Client: What surface of the target does this binder cover?

Consultant: A largely acidic patch spanning two helices and adjoining loops of CopZ, a copper chaperone from Carnobacteriaceae. Nothing here is measured: the structures and outcomes are all computed predictions.

Client: The binder is an antibody Fv, numbered sequentially along each chain.

Target: MRKEITIEGMKCEGCSNAVKQRFLGVEGVNDVVVNLEAKSALIEGNSAIDENELRESLSDTNYSVVGIKEMDA

Starting binder: VH: QVQLVQSGAEVKKPGSSVKVSCKASGGTLSNSRVSWVRQAPGQGLEWMGGIFLIDDTINYAQKFQGRVTITADESSAYMELSSLRSEDTAVYYCATGPPGRVHRYFAYWGQGTLVTVSS VL: DIQMTQSPSTLSASVGDRVTITCRASQNITYFLAWYQQKPGKAPNLLIYKADKLGTGVPSRFSGSGSGTEFTLTISSLQPDDLATYYCQQYTRTTTFGQGTKVEVK

Computed backbone of the complex, before any changes:
């Protein structure tokens, strides 16, 4: 399963690493690639990924998930 | 398996500050959330604040904003509460979730540190 | 802030009884709810996370259910070791605990 996540508030490499590590802490997420210029992250996993947990992983930060797009294999 | 060992009991005068430590043993605090929860005698649990070491994000409960300071490194966490009052008499716990997870529930708890504030 | 209300505040039960404790959230918290057991003089122990997931080493007589705003902790057959105070905790953007439910011997 692959999802493209659009994120507001991500301004630097430190921010992108924080987003990457937080998404990797969500159950079912195996790989995360963050694109700072596109303000997005591509996440991959072998099982269903809970979108509520993705949003909550950032909820105590200045970053926020503003879009989630399914990416079919 | 991480174990959390807290500093010893303290007796403080009103108006002073206290700093309670929480040391990780058998593991690390890296990429962990560390929270501080207190419990006054005969009362319930009260979250004070926490730090997520993945990016050093700190959040404080509104009640304690301005009086509490939380710091941590990969082996230890600290909570400092200033301008102490008698109602701050409580057992102070540090608590963490599983390492590497973003979850905000508390799987591991320190043994607690009694802080007594009296004249 | 999200307020968590437990009921009952105190409950008397006999060994072997089925015990049910309820926790209500002031806002929808989906399933971001945990339950803890605390014995006098001890730190709390995690029982349930994500509303219905059993913590490591927790006896199977404990179970959790609910989502949204209403949640239940059930002890299918109360044991002497289960006499304690129980707390619910929401863990969405912030963290709040319920006021606690003390389970006593009838």
């Amino acid at each position: 399963m692959r999802k493209e996540i659009t994120i507001e508030g991500m301004k630097c490499e430190g921010c992108s690493n924080a987003v990457k590590q937080r998404f990797l802490g969500v159950e079912g997420v195996n790989d995360v690639v963050v694109n700072l210029e596109a303000k997005s992250a591509l996440i991959e996993g072998n099982s269903a990924i809970d979108e509520n947990e993705l949003r909550e992983s950032l909820s105590d930060t200045n970053y926020s998930v503003v879009g989630i797009k399914e990416m079919d294999a | 398996q991480v174990q959390l060992v807290q500093s010893g009991a303290e007796v403080k005068k009103p108006g002073s500050s206290v700093k309670v430590s929480c040391k990780a043993s058998g593991g690390t605090l890296s990429n962990s959330r560390v929270s501080w929860v207190r419990q006054a005698p005969g009362q319930g649990l009260e979250w004070m604040g926490g730090i997520f070491l993945i990016d050093d994000t700190i959040n404080y409960a509104q009640k304690f904003q301005g009086r509490v300071t939380i710091t941590a490194d990969e082996s230890s966490a600290y909570m400092e509460l200033s301008s102490l009052r008698s109602e701050d008499t409580a057992v102070y716990y540090c608590a963490t979730g599983p390492p590497g997870r973003v979850h905000r529930y508390f799987a591991y708890w320190g043994q607690g540190t009694l802080v007594t504030v009296s004249s | 802030d999200i307020q968590m209300t437990q009921s009952p505040s105190t409950l008397s039960a006999s060994v072997g009884d089925r015990v049910t404790i309820t926790c209500r959230a002031s806002q929808n918290i989906t399933y971001f709810l945990a339950w803890y057991q605390q014995k006098p003089g001890k730190a709390p122990n995690l029982l349930i996370y994500k509303a219905d997931k059993l913590g490591t080493g927790v006896p199977s007589r404990f179970s959790g259910s609910g989502s949204g705003t209403e949640f239940t902790l059930t002890i299918s057959s109360l044991q002497p070791d289960d006499l304690a105070t129980y707390y619910c905790q929401q863990y969405t953007r912030t963290t709040t605990f319920g006021q606690g439910t003390k389970v006593e011997v009838k």

Each trial modifies the baseline, the best design so far. First, categorise heavy-chain I54Y/R101K: affinity-enhancing, reducing or neutral?

Consultant: Affinity-reducing, by prediction. The larger Tyr54 adds target Ala18 to its Gln21 packing, and Lys101 gains a salt bridge to target Glu27. These gains leave the decline unexplained.

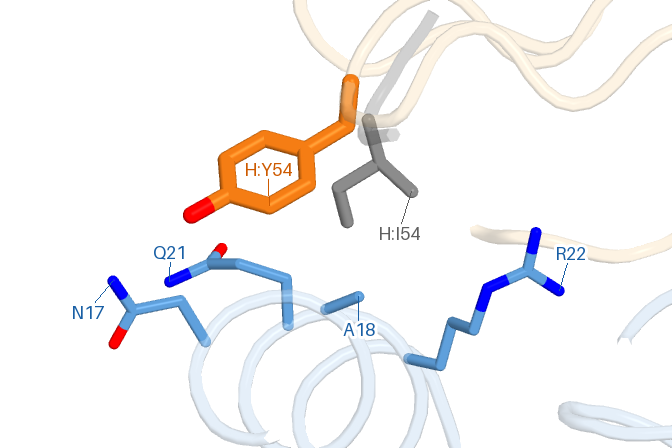
Heavy-chain I54Y near target Ala18 and Gln21, with the old side chain gray, the new orange and the target blue. The close-ups each come from a single predicted structure, whose polar contacts are dashed; only those that persist from model to model count as bonds in the text.

Client: Does heavy-chain F52L with light-chain F32L compromise binding?

Consultant: Yes, in the model. Heavy-chain Leu52 still lies against target Arg22. But light-chain Phe32 covers target Asn52, Glu53 and Glu56, whereas leucine reaches only Glu56, suggesting the broad ring matters.

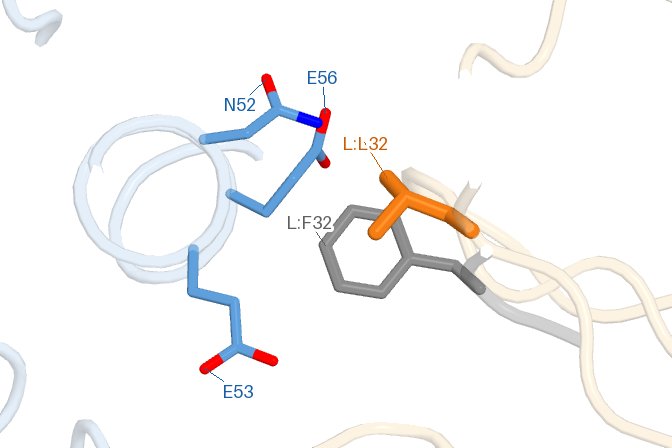
Light-chain F32L beside target Asn52, Glu53 and Glu56.

Client: Does heavy-chain R104K with light-chain T92S enhance affinity?

Consultant: Yes, predicted affinity is enhanced, making this the baseline. Heavy-chain Lys104 trades arginine's salt bridge with target Asp60 for one with Glu56, and hydrogen-bonds to that residue's backbone. Light-chain Ser92 gains a backbone hydrogen bond to target Ser59. Either replacement could be responsible.

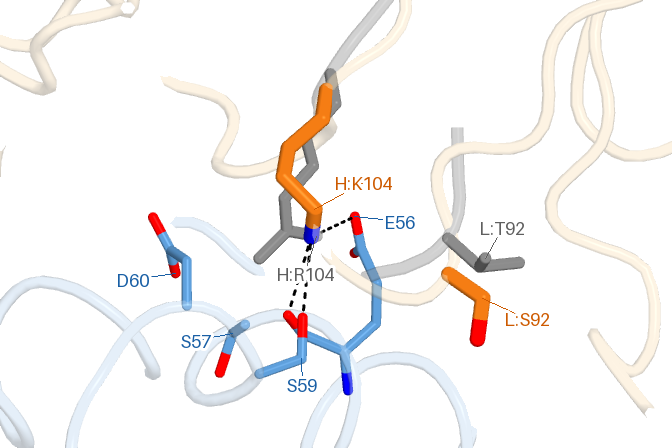
Heavy-chain R104K and light-chain T92S near target Glu56, Ser59 and Asp60.

Client: Would binding be better or worse after heavy-chain N59R with light-chain S92R?

Consultant: Worse, the prediction says. The new arginines engage target Asp60 and Glu56 respectively, but heavy-chain His103 and Lys104 each lose a hydrogen bond to Glu56. The newcomers may be displacing existing partners.

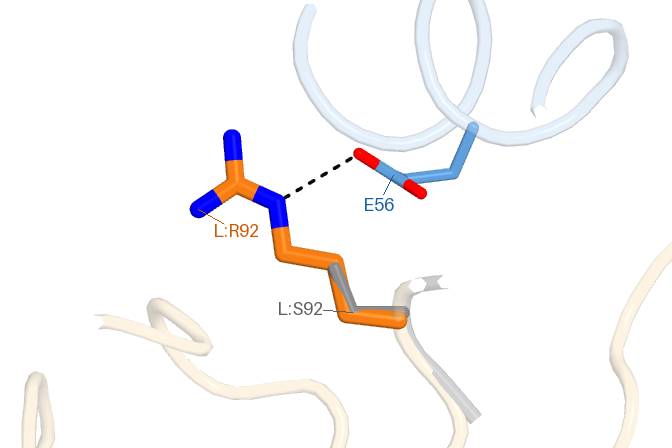
Light-chain S92R beside target Glu56.

Client: Determine whether binding rises after heavy-chain T57I/G100F/V102A.

Consultant: Yes, computed binding rises, and all three carry forward. Ile57 gives up threonine's hydrogen bond to target Arg22 and rests on Thr61. In the third heavy-chain loop, Phe100 only grazes target Gly25, while the smaller Ala102 keeps Arg22 and Ser57 but releases Gly25. Their contributions cannot be separated.

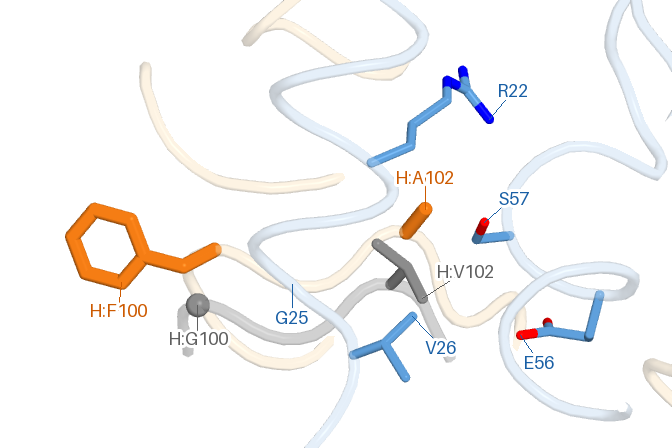
Heavy-chain V102A and G100F near target Arg22, Gly25 and Ser57.

Client: Following heavy-chain N31G/H103G, how does the binder compare?

Consultant: It is predicted to bind better and becomes the baseline. Position 31 has no lasting target contact either way. Gly103 hydrogen-bonds to target Glu56 through its backbone, replacing histidine's bond. Heavy-chain Ala102 and Lys104 gain backbone bonds to target Gly25 and Glu56 respectively, so flexible glycine may let this loop settle closer.

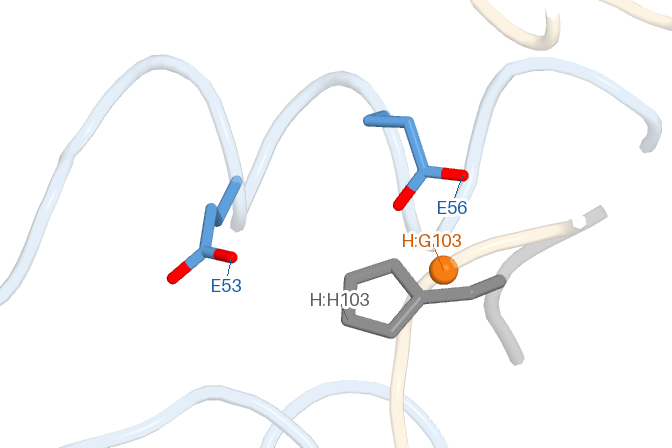
Heavy-chain H103G beside target Glu53 and Glu56.

Client: How would you categorise heavy-chain I57P/R101K?

Consultant: Strongly affinity-reducing, as modelled. Pro57 loses isoleucine's contact with target Thr61, and light-chain Arg93 loses its bond to target Ser59. Position 101 stays peripheral, so I suspect proline's rigid backbone.

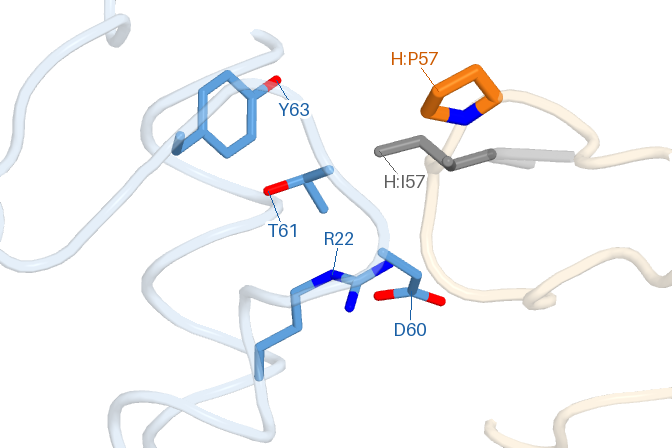
Heavy-chain I57P near target Asp60 and Thr61.

Client: Does heavy-chain R101K with light-chain F32I/R93K compromise binding?

Consultant: Yes, the prediction is weaker. Heavy-chain Lys101 remains marginal, and light-chain Lys93 preserves the backbone bond to target Ser59. Light-chain Ile32, like leucine, loses target Asn52 and Glu53, the likelier cost.

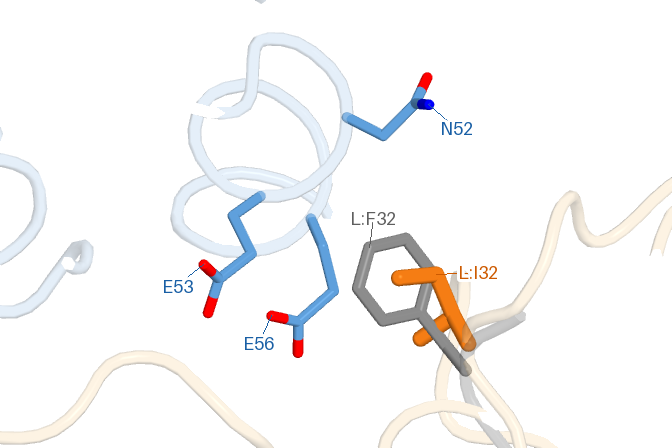
Light-chain F32I beside target Asn52, Glu53 and Glu56.

Client: Does heavy-chain F100Y with light-chain F32Q enhance affinity?

Consultant: No, expected affinity is diminished. Heavy-chain position 100 still only brushes target Gly25. Light-chain Gln32 retains just target Glu56, so a polar side chain seems no better a substitute for the ring.

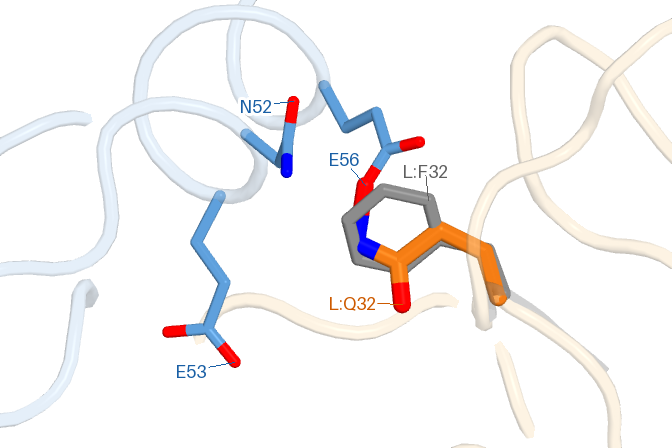
Light-chain F32Q beside target Asn52, Glu53 and Glu56.

Client: Better or worse after heavy-chain N59D with light-chain Y91D/S92N?

Consultant: Far worse in the model, with no reliable pose to inspect. In the baseline, heavy-chain Asn59 contacts target Asp60, while light-chain Tyr91 and Ser92 contact target Glu56 and Ser59. Aspartates facing those acids plausibly repel them.

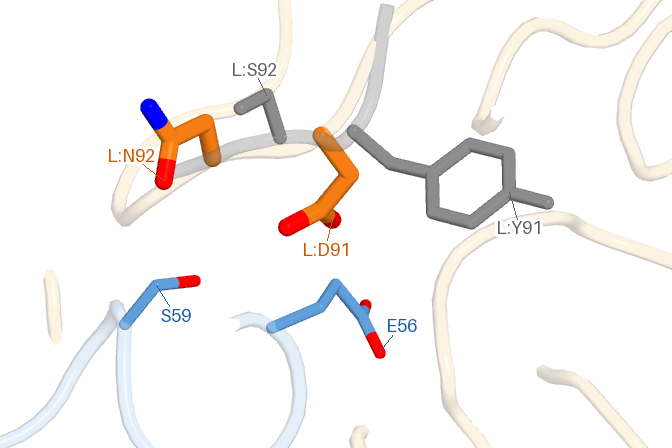
Light-chain S92N and Y91D, laid onto the baseline pose, near target Glu56 and Ser59.

Client: Does binding rise after heavy-chain F52H/R101K with light-chain R93K?

Consultant: No, predicted binding stays about flat, so the baseline stands. Heavy-chain His52 keeps a ring against target Arg22, and Lys101 remains peripheral. Light-chain Lys93 loses the bond to target Ser59, while light-chain Lys50 gains a salt bridge to target Glu27, perhaps compensating.

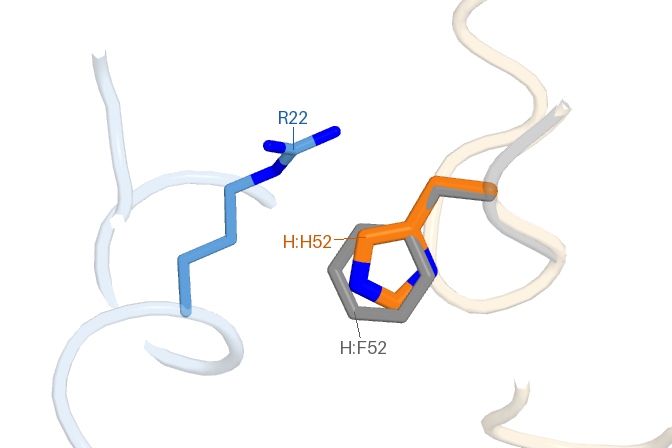
Heavy-chain F52H beside target Arg22.

Client: How does the binder compare following heavy-chain I54T/I57Y with light-chain Y91K?

Consultant: It is expected to bind far worse. Heavy-chain Thr54 keeps target Gln21, and Tyr57 adds a bond to target Asn62's backbone. However, light-chain Lys91 loses tyrosine's packing on target Glu56, and heavy-chain Ala102 lets go of target Gly25 and Val26. Those losses may outweigh the gain.

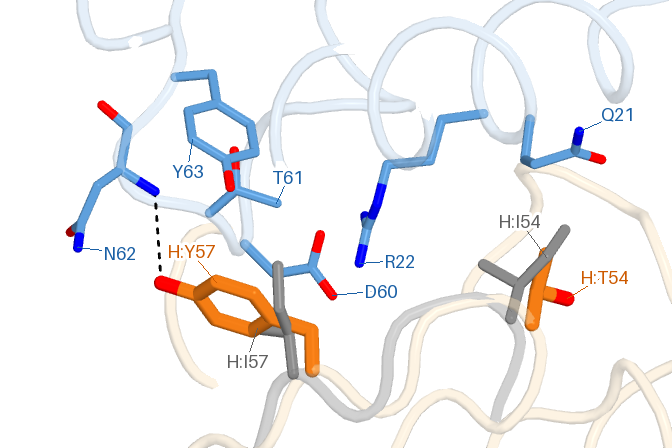
Heavy-chain I57Y and I54T near target Gln21, Thr61 and Asn62.

Client: Categorise heavy-chain A102V/K104R.

Consultant: Predicted to be affinity-reducing. Both restore larger starting residues. Val102 touches more of the target but loses the backbone bond to Gly25. Arg104 keeps the salt bridge to target Glu56, yet the loop's backbone bonds there disappear. A close fit appears to matter more than bulk.

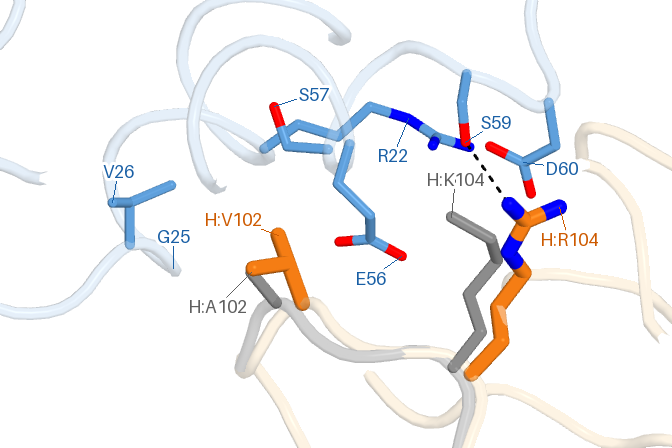
Heavy-chain A102V and K104R near target Gly25, Glu56 and Asp60.

Client: Does heavy-chain N59S/R101G with light-chain K50R compromise binding?

Consultant: Yes, severely, by prediction. Light-chain Arg50 adds a salt bridge to target Asp50 alongside Glu53. But the shorter heavy-chain Ser59 loses its hold on target Asp60, and Gly101, though peripheral, might loosen its loop: heavy-chain Gly103 and Lys104 lose their backbone bonds to target Glu56.

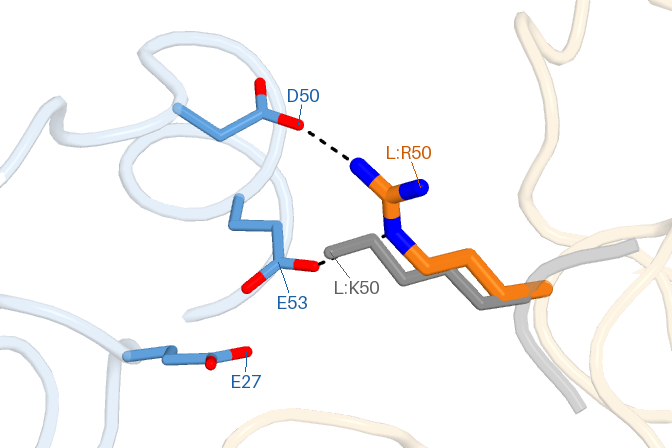
Light-chain K50R near target Glu27, Asp50 and Glu53.

Client: Does heavy-chain F100Y with light-chain Y91N enhance affinity?

Consultant: No, modelled affinity is diminished. Heavy-chain Tyr100 again only skims the target. Light-chain Asn91 scarcely reaches target Glu56, and heavy-chain Gly103 and Lys104 lose backbone bonds there. The original tyrosine may support that arrangement.

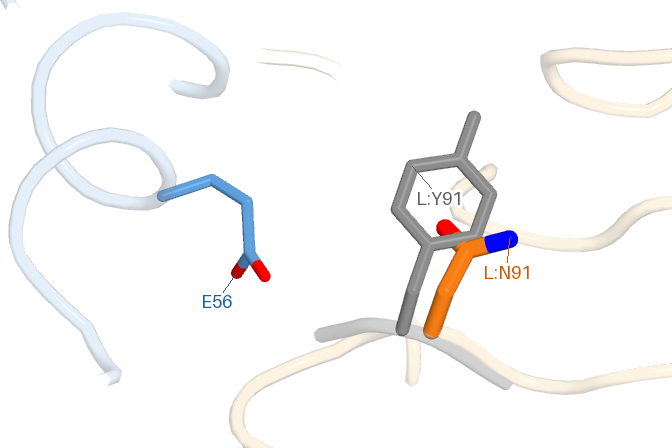
Light-chain Y91N beside target Glu56.

Client: Better or worse after heavy-chain D55E/R101D with light-chain Y31P?

Consultant: Far worse, as computed, and the pose is too uncertain to assign blame. Lengthening heavy-chain Asp55 could disturb its salt bridge to target Arg22, and Asp101 brings negative charge toward an acidic surface. Light-chain Pro31 cannot supply tyrosine's hydrogen bond to target Asp50.

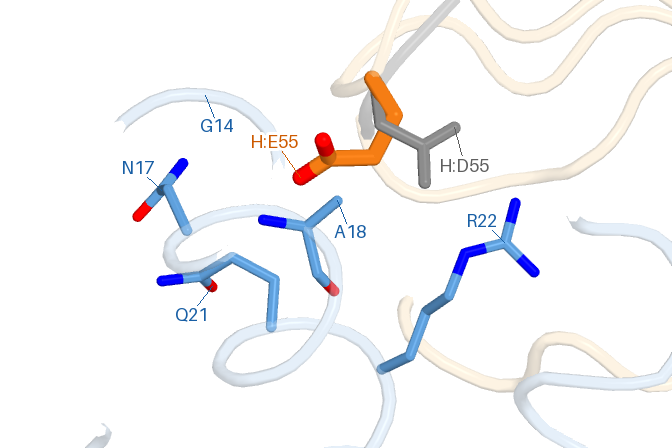
Heavy-chain D55E, laid onto the baseline pose, near target Ala18 and Arg22.

Client: Determine whether binding rises after heavy-chain K104T with light-chain Y91K.

Consultant: No, predicted binding falls. Heavy-chain Thr104 all but abandons the target. Light-chain Lys91 takes over much of its role, pairing with target Glu56 and Asp60 and bonding to Ser59. Relocating the charge apparently cannot replace lysine and tyrosine together.

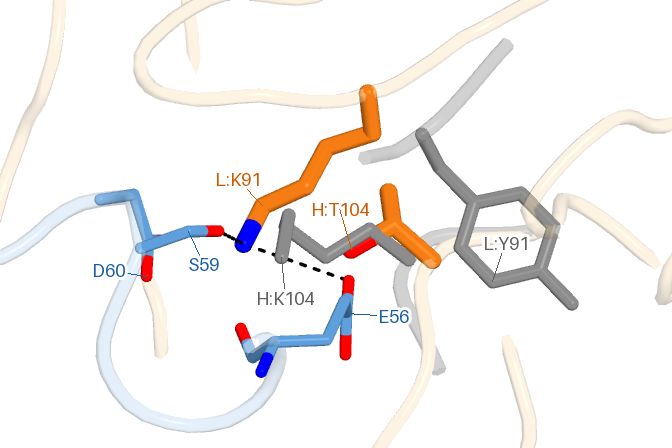
Light-chain Y91K and heavy-chain K104T near target Glu56, Ser59 and Asp60.

Client: Which design is best overall?

Consultant: The one carrying heavy-chain N31G/T57I/G100F/V102A/H103G/R104K and light-chain T92S. It is predicted to bind far better than the start, with a confidently modelled interface.

Final binder: VH: QVQLVQSGAEVKKPGSSVKVSCKASGGTLSGSRVSWVRQAPGQGLEWMGGIFLIDDIINYAQKFQGRVTITADESSAYMELSSLRSEDTAVYYCATGPPFRAGKYFAYWGQGTLVTVSS VL: DIQMTQSPSTLSASVGDRVTITCRASQNITYFLAWYQQKPGKAPNLLIYKADKLGTGVPSRFSGSGSGTEFTLTISSLQPDDLATYYCQQYSRTTTFGQGTKVEVK

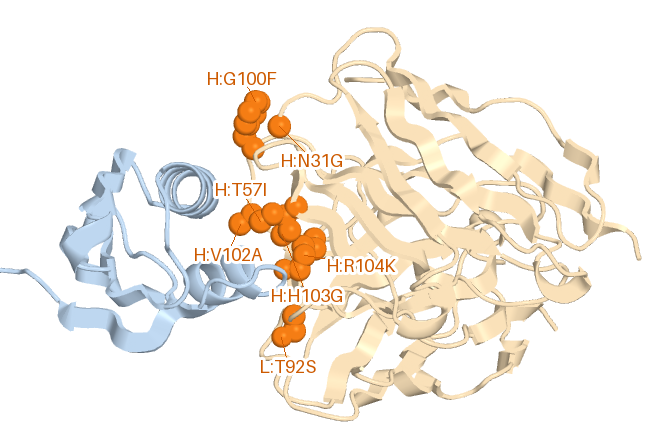
The final complex, target pale blue and binder pale orange, with side chains changed from the start as orange spheres.

Client: So what does this target want from a binder?

Consultant: The predictions favor a close fit around target Glu56: small heavy-chain residues at 102 and 103, allowing backbone bonds to target Gly25 and Glu56, then lysine at 104 for the salt bridge. On the light chain, they favor aromatic Phe32 and Tyr91 against Glu56, Tyr31 toward target Asp50, Lys50 opposite target Glu53 and a small Ser92 beside target Ser59.

Elsewhere, the favored design places heavy-chain Asp55 and a ring at 52 against target Arg22, hydrophobic Ile54 and Ile57 on target Gln21 and Thr61, and Asn59 at target Asp60.

Since replacements came in groups, individual preferences remain inferences. The predictions argue against acids facing the acidic patch, prolines at contact positions, removing those light-chain rings, and adding salt bridges at the expense of the central loop's backbone bonds.